# Reading an antibody–peptidase interface, substitution by substitution

The target was a peptidase: MLSEHFSESEMSCHHCGQLPAGGISGVLLDGLERLRTIVGKPIYVTNAYRCPEHNAAVGGVSNSQHVHGTAADIYVDGMGVWELANICKQIFDGVGEYYGQEFVHVDMRDNGNSTGVYLWDDQE

The starting antibody Fv, numbered sequentially along each chain, was: VH: QVQLQESGAGLVKPSETLSLTCGVAGGSISGFYWSWIRQPPGKGLEWIGEISSSGIIDYNPSLKSRVTISVDTSKSQFSLKLSSVTAADTAVYYCARNDYITDDSNKIDYWGQGTLVTVSS VL: DIQMTQSPSILSASVGDRVTITCRASQSIYKHLAWYQQKPGKAPTLVIYDASTLQSGVPSRFSGTESGTEFTLTISSLQPDDFATYYCQQSFDVPYTFGQGTKLEIK

Modelled complex:
């Protein structure tokens, strides 16, 4: 277990099965554990680390936070994207709202030091 | 309005180290990547590398052995050092902001005015 | 490294003309392409990112399109302020690379 509620397996790349060489960001894991406490329900991780090869294959830019082990795509059963993202904005440096795929992207692009959240969504 | 300004010596002797600093004003250094790009006189643009405010670094492989980029968030500054310079390193050097908009894309949206660095005896 | 090839190298045009500049990537870069304008003695300025999205403050006469690995910048009705050198840049994979430039000159 990388932390109390988050395992190596769920944070590993779906393509290569590995974690990044430097491991998953401790600041990211602390944020996820804090979120877990606030929502009081399991947090499901659909995507976390993407190895460079997998990241390129899905069209991601080479400096994606997923490539650095600083991002996770998450959902919580019974909680909508808007509701989950509103909580995440208080914790993470970056928050992406994906209504179409029903997940929230969270990242620590500023290592937990951001004074404001970088926010976006998939609604055009 | 975000403003970037390069500073440093405009003349560097061959085999020595080119050293530049970029000051960031009018906006946060946090949450962005900070890039160095150069342009030899009358020629095109070459990306040197970038650093995030959290210290994640990428260098152009062609320069990797000679380049160091660093960030000082407390001073809202980032810097470039390029060692063992030759006449081929003579260029206008730009600092710039790279905004990773959605984690799936990025844009270099603010540029410094550029500073000419000449490598000459 | 991903190579970006621009054409033409020089384009002569008159005010009011519709002009098109082309950029080709050596491999798939998805939508990750930017266009920059550079005037003599000045830094580049961002015109378009993600192939077709206009940067804030850029006039609507500028547009971008993509087809496979081929990208275009179009100016629908050329204005005096638009005479400059234009560069494409792939923003997909480090090292980020630029096309060699297209100089847009007054005819």
């Amino acid at each position: 277990m990388l932390s109390e509620h988050f395992s190596e397996s769920e944070m590993s790349c779906h393509h290569c099965g590995q974690l990044p060489a430097g491991g998953i960001s401790g600041v990211l894991l602390d944020g996820l554990e804090r979120l877990r406490t606030i929502v009081g329900k399991p947090i499901y991780v659909t995507n976390a680390y993407r190895c460079p090869e997998h990241n390129a294959a899905v069209g991601g830019v080479s400096n994606s936070q997923h490539v650095h082990g600083t991002a996770a795509d998450i959902y919580v059963d019974g909680m909508g994207v808007w509701e989950l993202a509103n909580i995440c904005k208080q914790i993470f440096d970056g928050v992406g709202e994906y209504y179409g795929q029903e997940f929230v992207h969270v990242d620590m692009r500023d290592n937990g030091n951001s004074t404001g959240v970088y926010l976006w969504d998939d609604q055009e | 309005q975000v403003q970037l300004q390069e500073s440093g010596a405009g003349l560097v002797k061959p085999s020595e180290t080119l050293s530049l600093t970029c000051g960031v004003a009018g906006g946060s250094i946090s949450g962005f990547y900070w890039s160095w790009i150069r342009q030899p006189p009358g020629k095109g643009l070459e990306w040197i590398g970038e650093i995030s405010s959290s210290g994640i670094i990428d260098y152009n492989p062609s320069l990797k052995s000679r380049v160091t980029i660093s960030v000082d968030t407390s001073k809202s500054q980032f810097s470039l050092k390029l060692s063992s310079v030759t006449a081929a390193d003579t260029a206008v050097y730009y600092c710039a902001r790279n905004d990773y908009i959605t984690d799936d894309s990025n844009k270099i949206d603010y540029w410094g005015q550029g500073t000419l660095v000449t490598v000459s005896s | 490294d991903i190579q970006m090839t621009q054409s033409p190298s020089i384009l002569s045009a008159s005010v009011g003309d519709r002009v098109t500049i082309t950029c080709r990537a050596s491999q798939s870069i998805y939508k990750h392409l930017a266009w920059y304008q550079q005037k003599p003695g000045k830094a580049p300025t961002l015109v378009i990112y993600d192939a077709s999205t206009l940067q804030s403050g850029v006039p609507s006469r500028f547009s971008g399109t993509e087809s496979g690995t081929e990208f275009t910048l179009t100016i629908s009705s050329l204005q005096p302020d638009d005479f400059a050198t234009y560069y494409c840049q792939q923003s997909f994979d480090v090292p980020y690379t630029f096309g060699q430039g297209t100089k847009l000159e007054i005819k």

Every structure here was computed rather than measured, and every binding outcome is a prediction drawn from a modeled interface.

## Round 1: heavy G31I

The predicted binding outcome for heavy G31I, compared with the starting design, was a gain. In CDR-H1, the glycine had only grazed target R109 and D110. Isoleucine supplied a branched, nonpolar side chain that rested against target R109, S114 and Y118. It probably helped by covering surface that glycine had left exposed, since a tyrosine ring and the hydrocarbon stem of an arginine both suit such a partner. The substitution was carried forward.

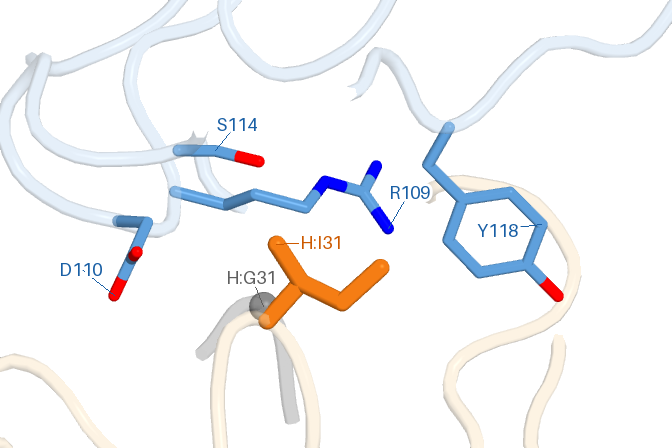
Heavy G31I is shown with the old residue in gray, the new side chain in orange, and target R109, D110, S114 and Y118 in blue. Only one of the repeated predictions is pictured each time, with dashes for its possible hydrogen bonds; the text counts only contacts that most of the models share.

## Round 2: heavy T102R and light V94Y

For the heavy T102R and light V94Y variant, the interface was predicted to bind far worse than in the best design so far. In CDR-H3, arginine lay against target W120, as threonine had. In CDR-L3, tyrosine kept valine's backbone hydrogen bond to target S62 and added packing there.

Elsewhere, heavy Y100 gained contacts with target S64 and Q65, but heavy I31 and D99 stopped packing against target Y118, and heavy D58 lost its hydrogen bond to target N63. The larger side chains may have shifted the fit, though this round could not separate their effects. Neither was kept.

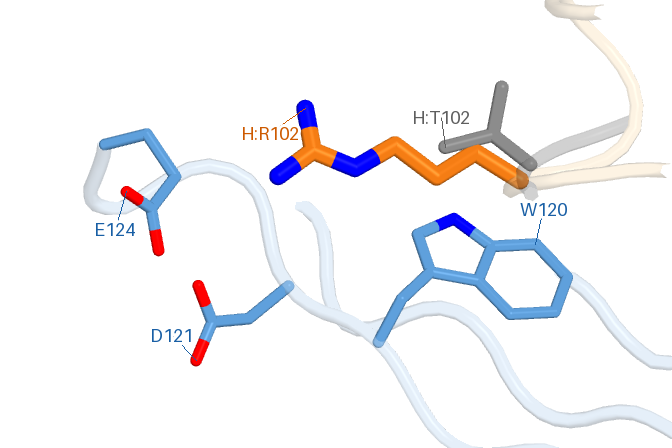
Heavy T102R is shown with target W120, D121 and E124.

## Round 3: heavy T102I and D103H

The heavy T102I and D103H variant was built from the best design so far, and it was predicted to be much the weaker binder. It could not be placed reliably on the target, so its contacts were unknown.

Before the change, heavy T102 had touched target W120. Heavy D103 had hydrogen-bonded to target S64 and the backbone of Q65 while nestling against H105 and W120. A bulkier histidine might have disrupted that network, but the isoleucine could also have contributed. Both were dropped.

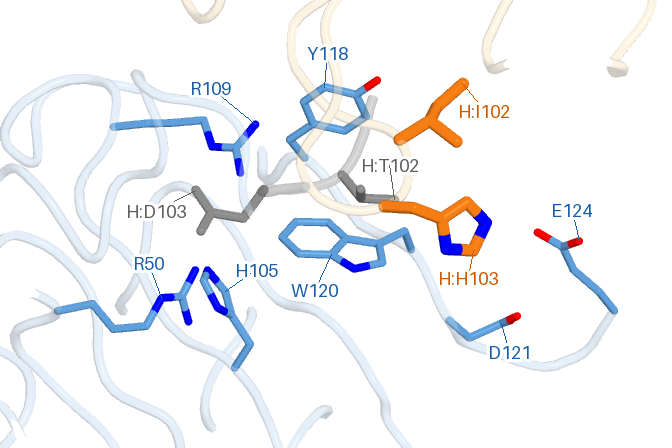
Heavy D103H and T102I are laid onto the earlier design's pose, among target residues including H105, R109, Y118 and W120.

## Round 4: heavy I101L and light F92Y

Once the binder acquired heavy I101L and light F92Y, the complex was predicted to be less stable than with the best design so far. Heavy I101 had only skimmed target Y118 and W120. The leucine's backbone formed a hydrogen bond to target R109, but neighboring heavy Y100 lost its own, and the salt bridge between heavy D104 and target R50 disappeared.

In CDR-L3, tyrosine preserved phenylalanine's contacts with target G59, G60 and S62, while exchanging packing against target A56 for a hydrogen bond to its backbone. The new bonds apparently did not make up for what was lost, and the pair was discarded.

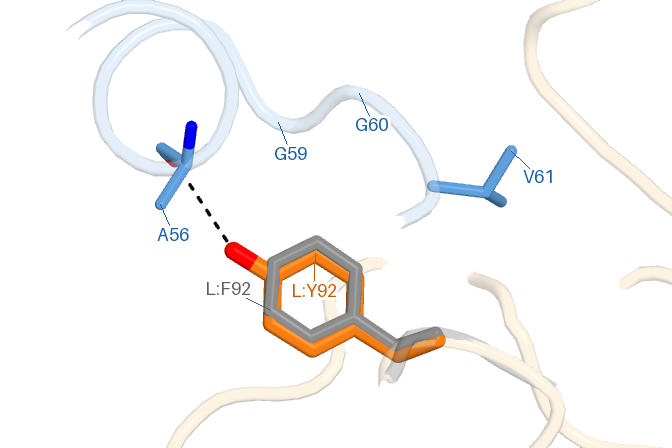
Light F92Y is shown with target A56, G59, G60 and V61.

## Round 5: light V94Y

For light V94Y alone, the predicted binding outlook was strongly negative relative to the best design so far. The backbone hydrogen bond to target S62 survived, and the ring added packing against target S62 and N63. However, heavy D58 lost its bond to target N63, heavy D99 its packing against target Y118, and heavy D104 its salt bridge to target R50. In this setting, making room for the ring seemed to cost more than its contacts returned. Valine stayed.

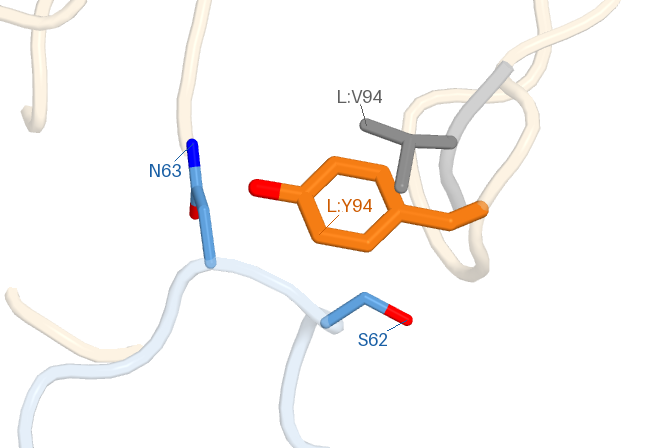
Light V94Y is shown with target S62 and N63.

## Round 6: heavy T102R

The computed binding outcome for heavy T102R alone, against the best design so far, was a large loss. Both side chains leaned on target W120, and the only contact to vanish was the salt bridge from heavy D104 to target R50. That bridge had survived the same substitution in round 2, so the contacts explained little. A long, charged side chain may simply have fitted this spot less well than a compact one. Threonine was retained.

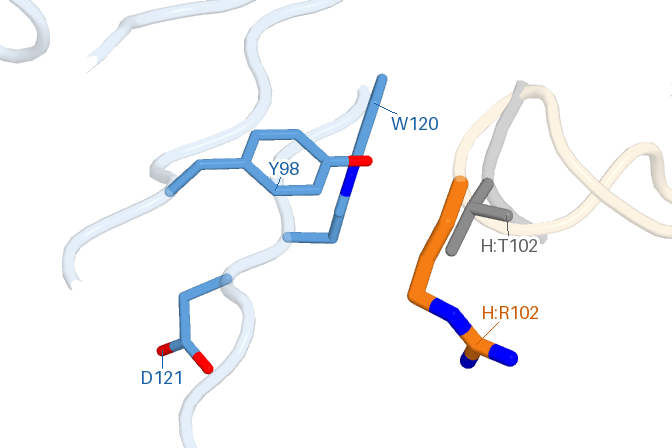
Heavy T102R is shown with target Y98, W120 and D121.

## Round 7: light Y96W

For the light Y96W variant, the modeled interface bound far worse than that of the best design so far. This CDR-L3 tyrosine had made only glancing contact with target N63, yet with tryptophan no trustworthy arrangement of the complex emerged. The larger ring may have crowded neighboring loops, although there were no reliable contacts to confirm this. The substitution was not kept.

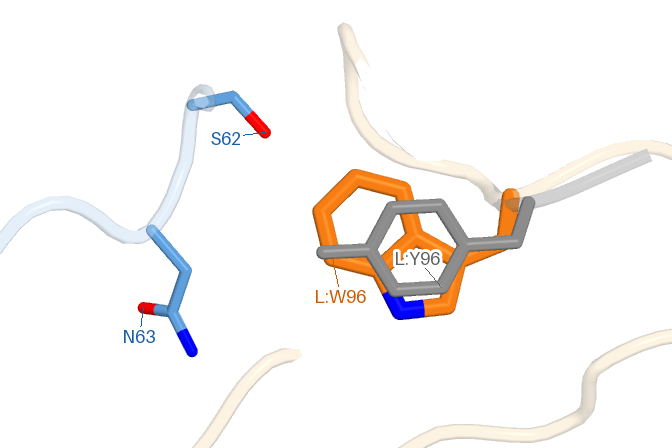
Light Y96W is shown with target S62 and N63.

## Round 8: heavy S53K and I101P

Built from the best design so far, the heavy S53K and I101P variant was predicted to be the weaker binder. In CDR-H2, lysine replaced serine's hydrogen bond to target D110 with a salt bridge. In CDR-H3, proline made little contact, like the isoleucine before it.

Heavy Y33 gained a hydrogen bond to target H68, but heavy D99 lost packing against target Y118, heavy D104 its bridge to target R50, and light Y30 its bond to the backbone of target A56. Proline may have constrained the loop unfavorably, or lysine may have been too long. Both were set aside.

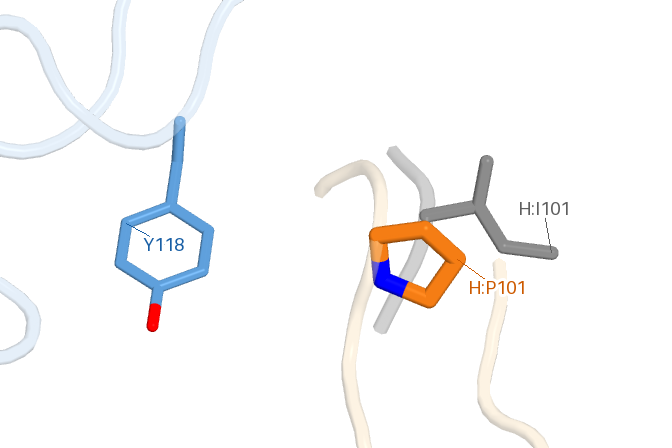
Heavy I101P is shown with target Y118.

## Round 9: heavy S54E

With heavy S54E added to the best design so far, the complex was expected to be less stable. The CDR-H2 serine had hydrogen-bonded to the backbone of target R109 and sat against D110. Glutamate touched target D110 and N111, but gave up that bond and brought its negative charge close to the aspartate's. Repulsion and the missing bond plausibly explained the decline. Serine remained.

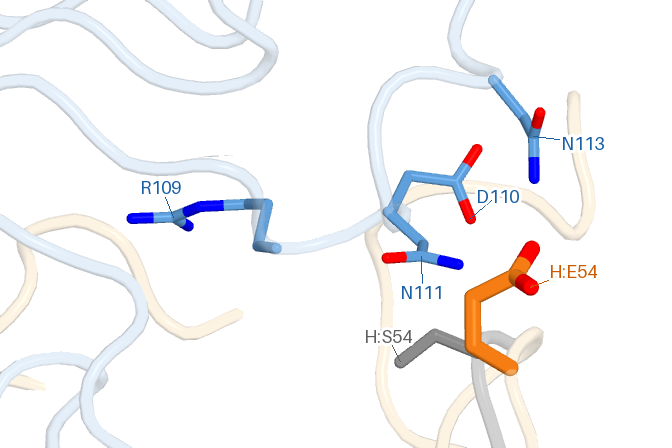
Heavy S54E is shown with target R109, D110, N111 and N113.

## Round 10: heavy D103Q and light D93Y

For heavy D103Q with light D93Y, the computed binding outlook was strongly negative beside the best design so far. The variant's placement was too uncertain to interpret. Heavy D103 had sat near the like charge of target D107, so neutral glutamine might have offered relief, but its extra length could have disturbed the bonds to target S64 and Q65. Light D93 had also been engaged, through packing and a hydrogen bond with target S62. Either replacement could have been responsible, and neither was kept.

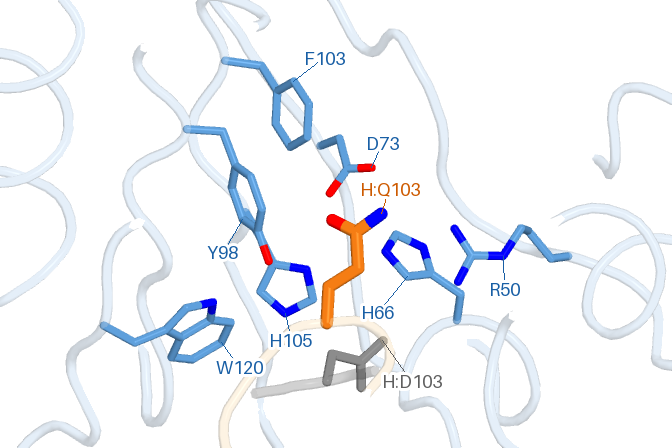
Heavy D103Q is shown among target residues including H66, D73, H105 and W120.

## Round 11: heavy D99I and light Y30G

The predicted binding outcome for heavy D99I with light Y30G, compared with the best design so far, was a large loss. No dependable bound structure was obtained. Heavy D99 had hydrogen-bonded to and rested against target Y118. Light Y30, in CDR-L1, had bonded to the backbone of target A56 and A57 and covered G59. Neither replacement could make side-chain hydrogen bonds, which may have loosened both patches. The pair was dropped.

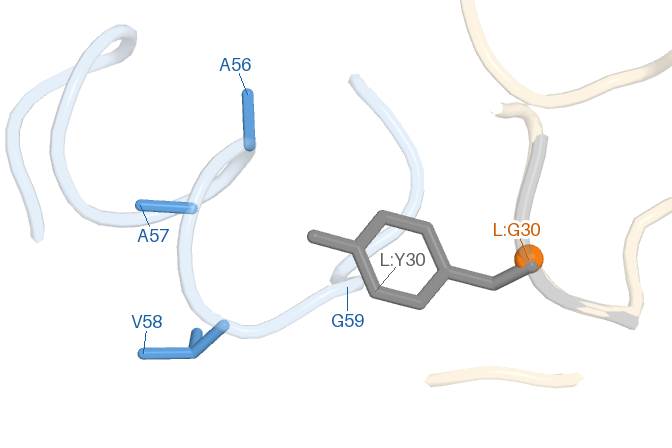
Light Y30G is laid onto the earlier design's pose, beside target A56, A57, V58 and G59.

## Round 12: heavy I101L and T102L

For the heavy I101L and T102L variant, the interface was predicted to bind far worse than in the best design so far. Heavy I101 had been marginal to the interface and heavy T102 had met target W120, but the leucines' contacts could not be established. Arginine, isoleucine and leucine at heavy 102 had now all accompanied large losses, suggesting a preference for threonine's small size, although only arginine had been tested alone. Neither leucine was retained.

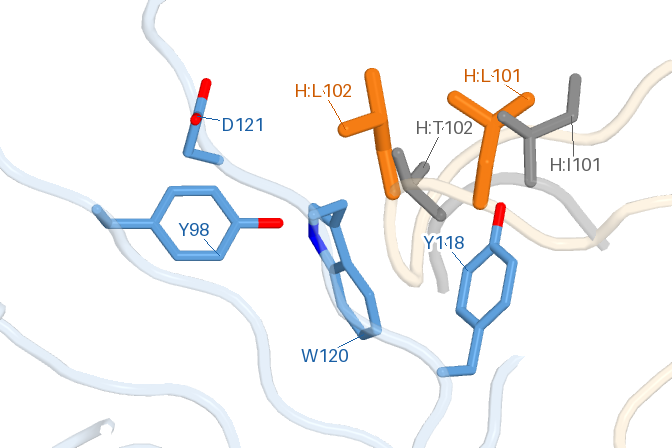
Heavy T102L and I101L are shown with target Y98, Y118, W120 and D121.

## Round 13: heavy S53T and Y100L

The heavy S53T and Y100L variant, made from the best design so far, was predicted to be the stronger binder. Threonine preserved serine's hydrogen bond to target D110. Leucine kept the packing against target N63 and the backbone bond to R109, while giving up tyrosine's contact with target V61 and hydrogen bond to N63.

Around them, heavy Y33 gained hydrogen bonds to target Q65 and the backbone of N63, and heavy N106 bonded to target N63. Heavy D58 lost its bond to that asparagine, and heavy D104 its bridge to target R50. The smaller leucine may have let neighboring polar groups settle more favorably, but neither substitution was isolated. Both were carried forward.

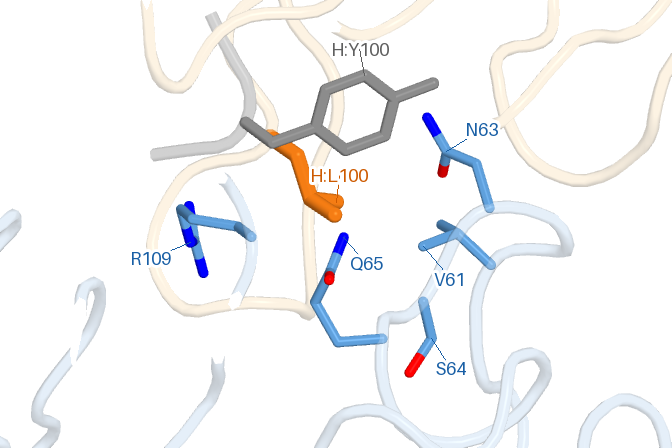
Heavy Y100L is shown with target V61, N63, S64, Q65 and R109.

## Round 14: heavy I101V and light V94Y

Once the best design so far acquired heavy I101V and light V94Y, the complex was predicted to be more stable. Valine at heavy 101 only brushed target Y118, as isoleucine had. Light Y94 kept the backbone bond to target S62 and added packing against S62 and N63, while the backbone of light F92 gained a bond to target S62.

The same tyrosine had caused a large predicted loss in round 5, but this time no contacts were lost elsewhere. Perhaps the rearrangement around target N63 in round 13, which had already released heavy D58, allowed the ring to fit. Heavy I101V might also have helped. Both substitutions were kept.

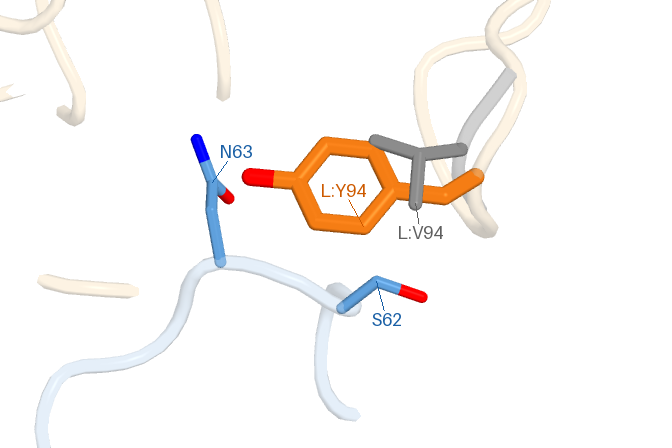
Light V94Y is shown beside target S62 and N63.

## The resulting design

The best design overall came from round 14 and carried heavy G31I, S53T, Y100L and I101V with light V94Y. It was predicted to bind far better than the starting antibody, and its interface was modeled with confidence.

Its sequence was: VH: QVQLQESGAGLVKPSETLSLTCGVAGGSISIFYWSWIRQPPGKGLEWIGEISTSGIIDYNPSLKSRVTISVDTSKSQFSLKLSSVTAADTAVYYCARNDLVTDDSNKIDYWGQGTLVTVSS VL: DIQMTQSPSILSASVGDRVTITCRASQSIYKHLAWYQQKPGKAPTLVIYDASTLQSGVPSRFSGTESGTEFTLTISSLQPDDFATYYCQQSFDYPYTFGQGTKLEIK

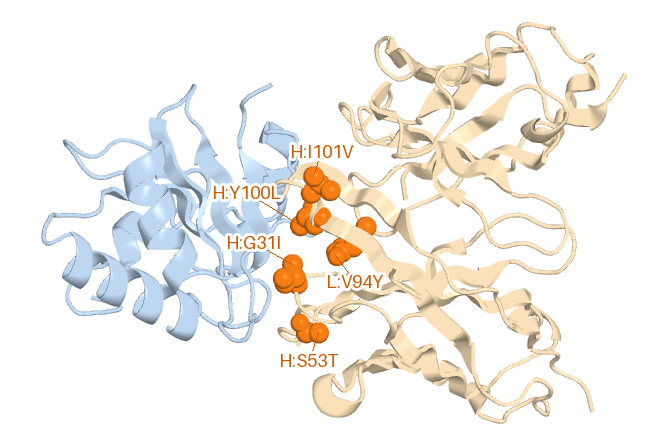
The whole final complex is shown with the target in pale blue, the binder in pale orange, and side chains that differ from the start as orange spheres.

## What this target wanted from a binder

Along target A56 to Q65, the predictions favored ring packing combined with hydrogen bonds. Light Y30, H32 and F92 covered the glycine-rich stretch. Target N63 was a hub, bonded by heavy Y33, E50 and N106 and light Y96, and flanked by heavy L100 and light Y94. Tyrosine at light 94 was favored only alongside heavy T53, L100 and V101.

Around target R109 and D110, the favored residues were small and carried hydroxyls: heavy S30, T53 and S54. Target Y118 was met by heavy D99 and by nonpolar heavy I31, the only substitution that produced a gain by itself. Near target W120, the predictions favored keeping compact heavy T102 and hydrogen-bonding heavy D103, despite the nearby charge of target D107.

They disfavored glutamate at heavy 54, arginine at heavy 102 and tryptophan at light 96. Replacing heavy D99 or D103, or light Y30 or D93, also looked risky, though that evidence came only from paired substitutions. Overall, the predictions favored added packing that left the surrounding hydrogen-bond network well satisfied.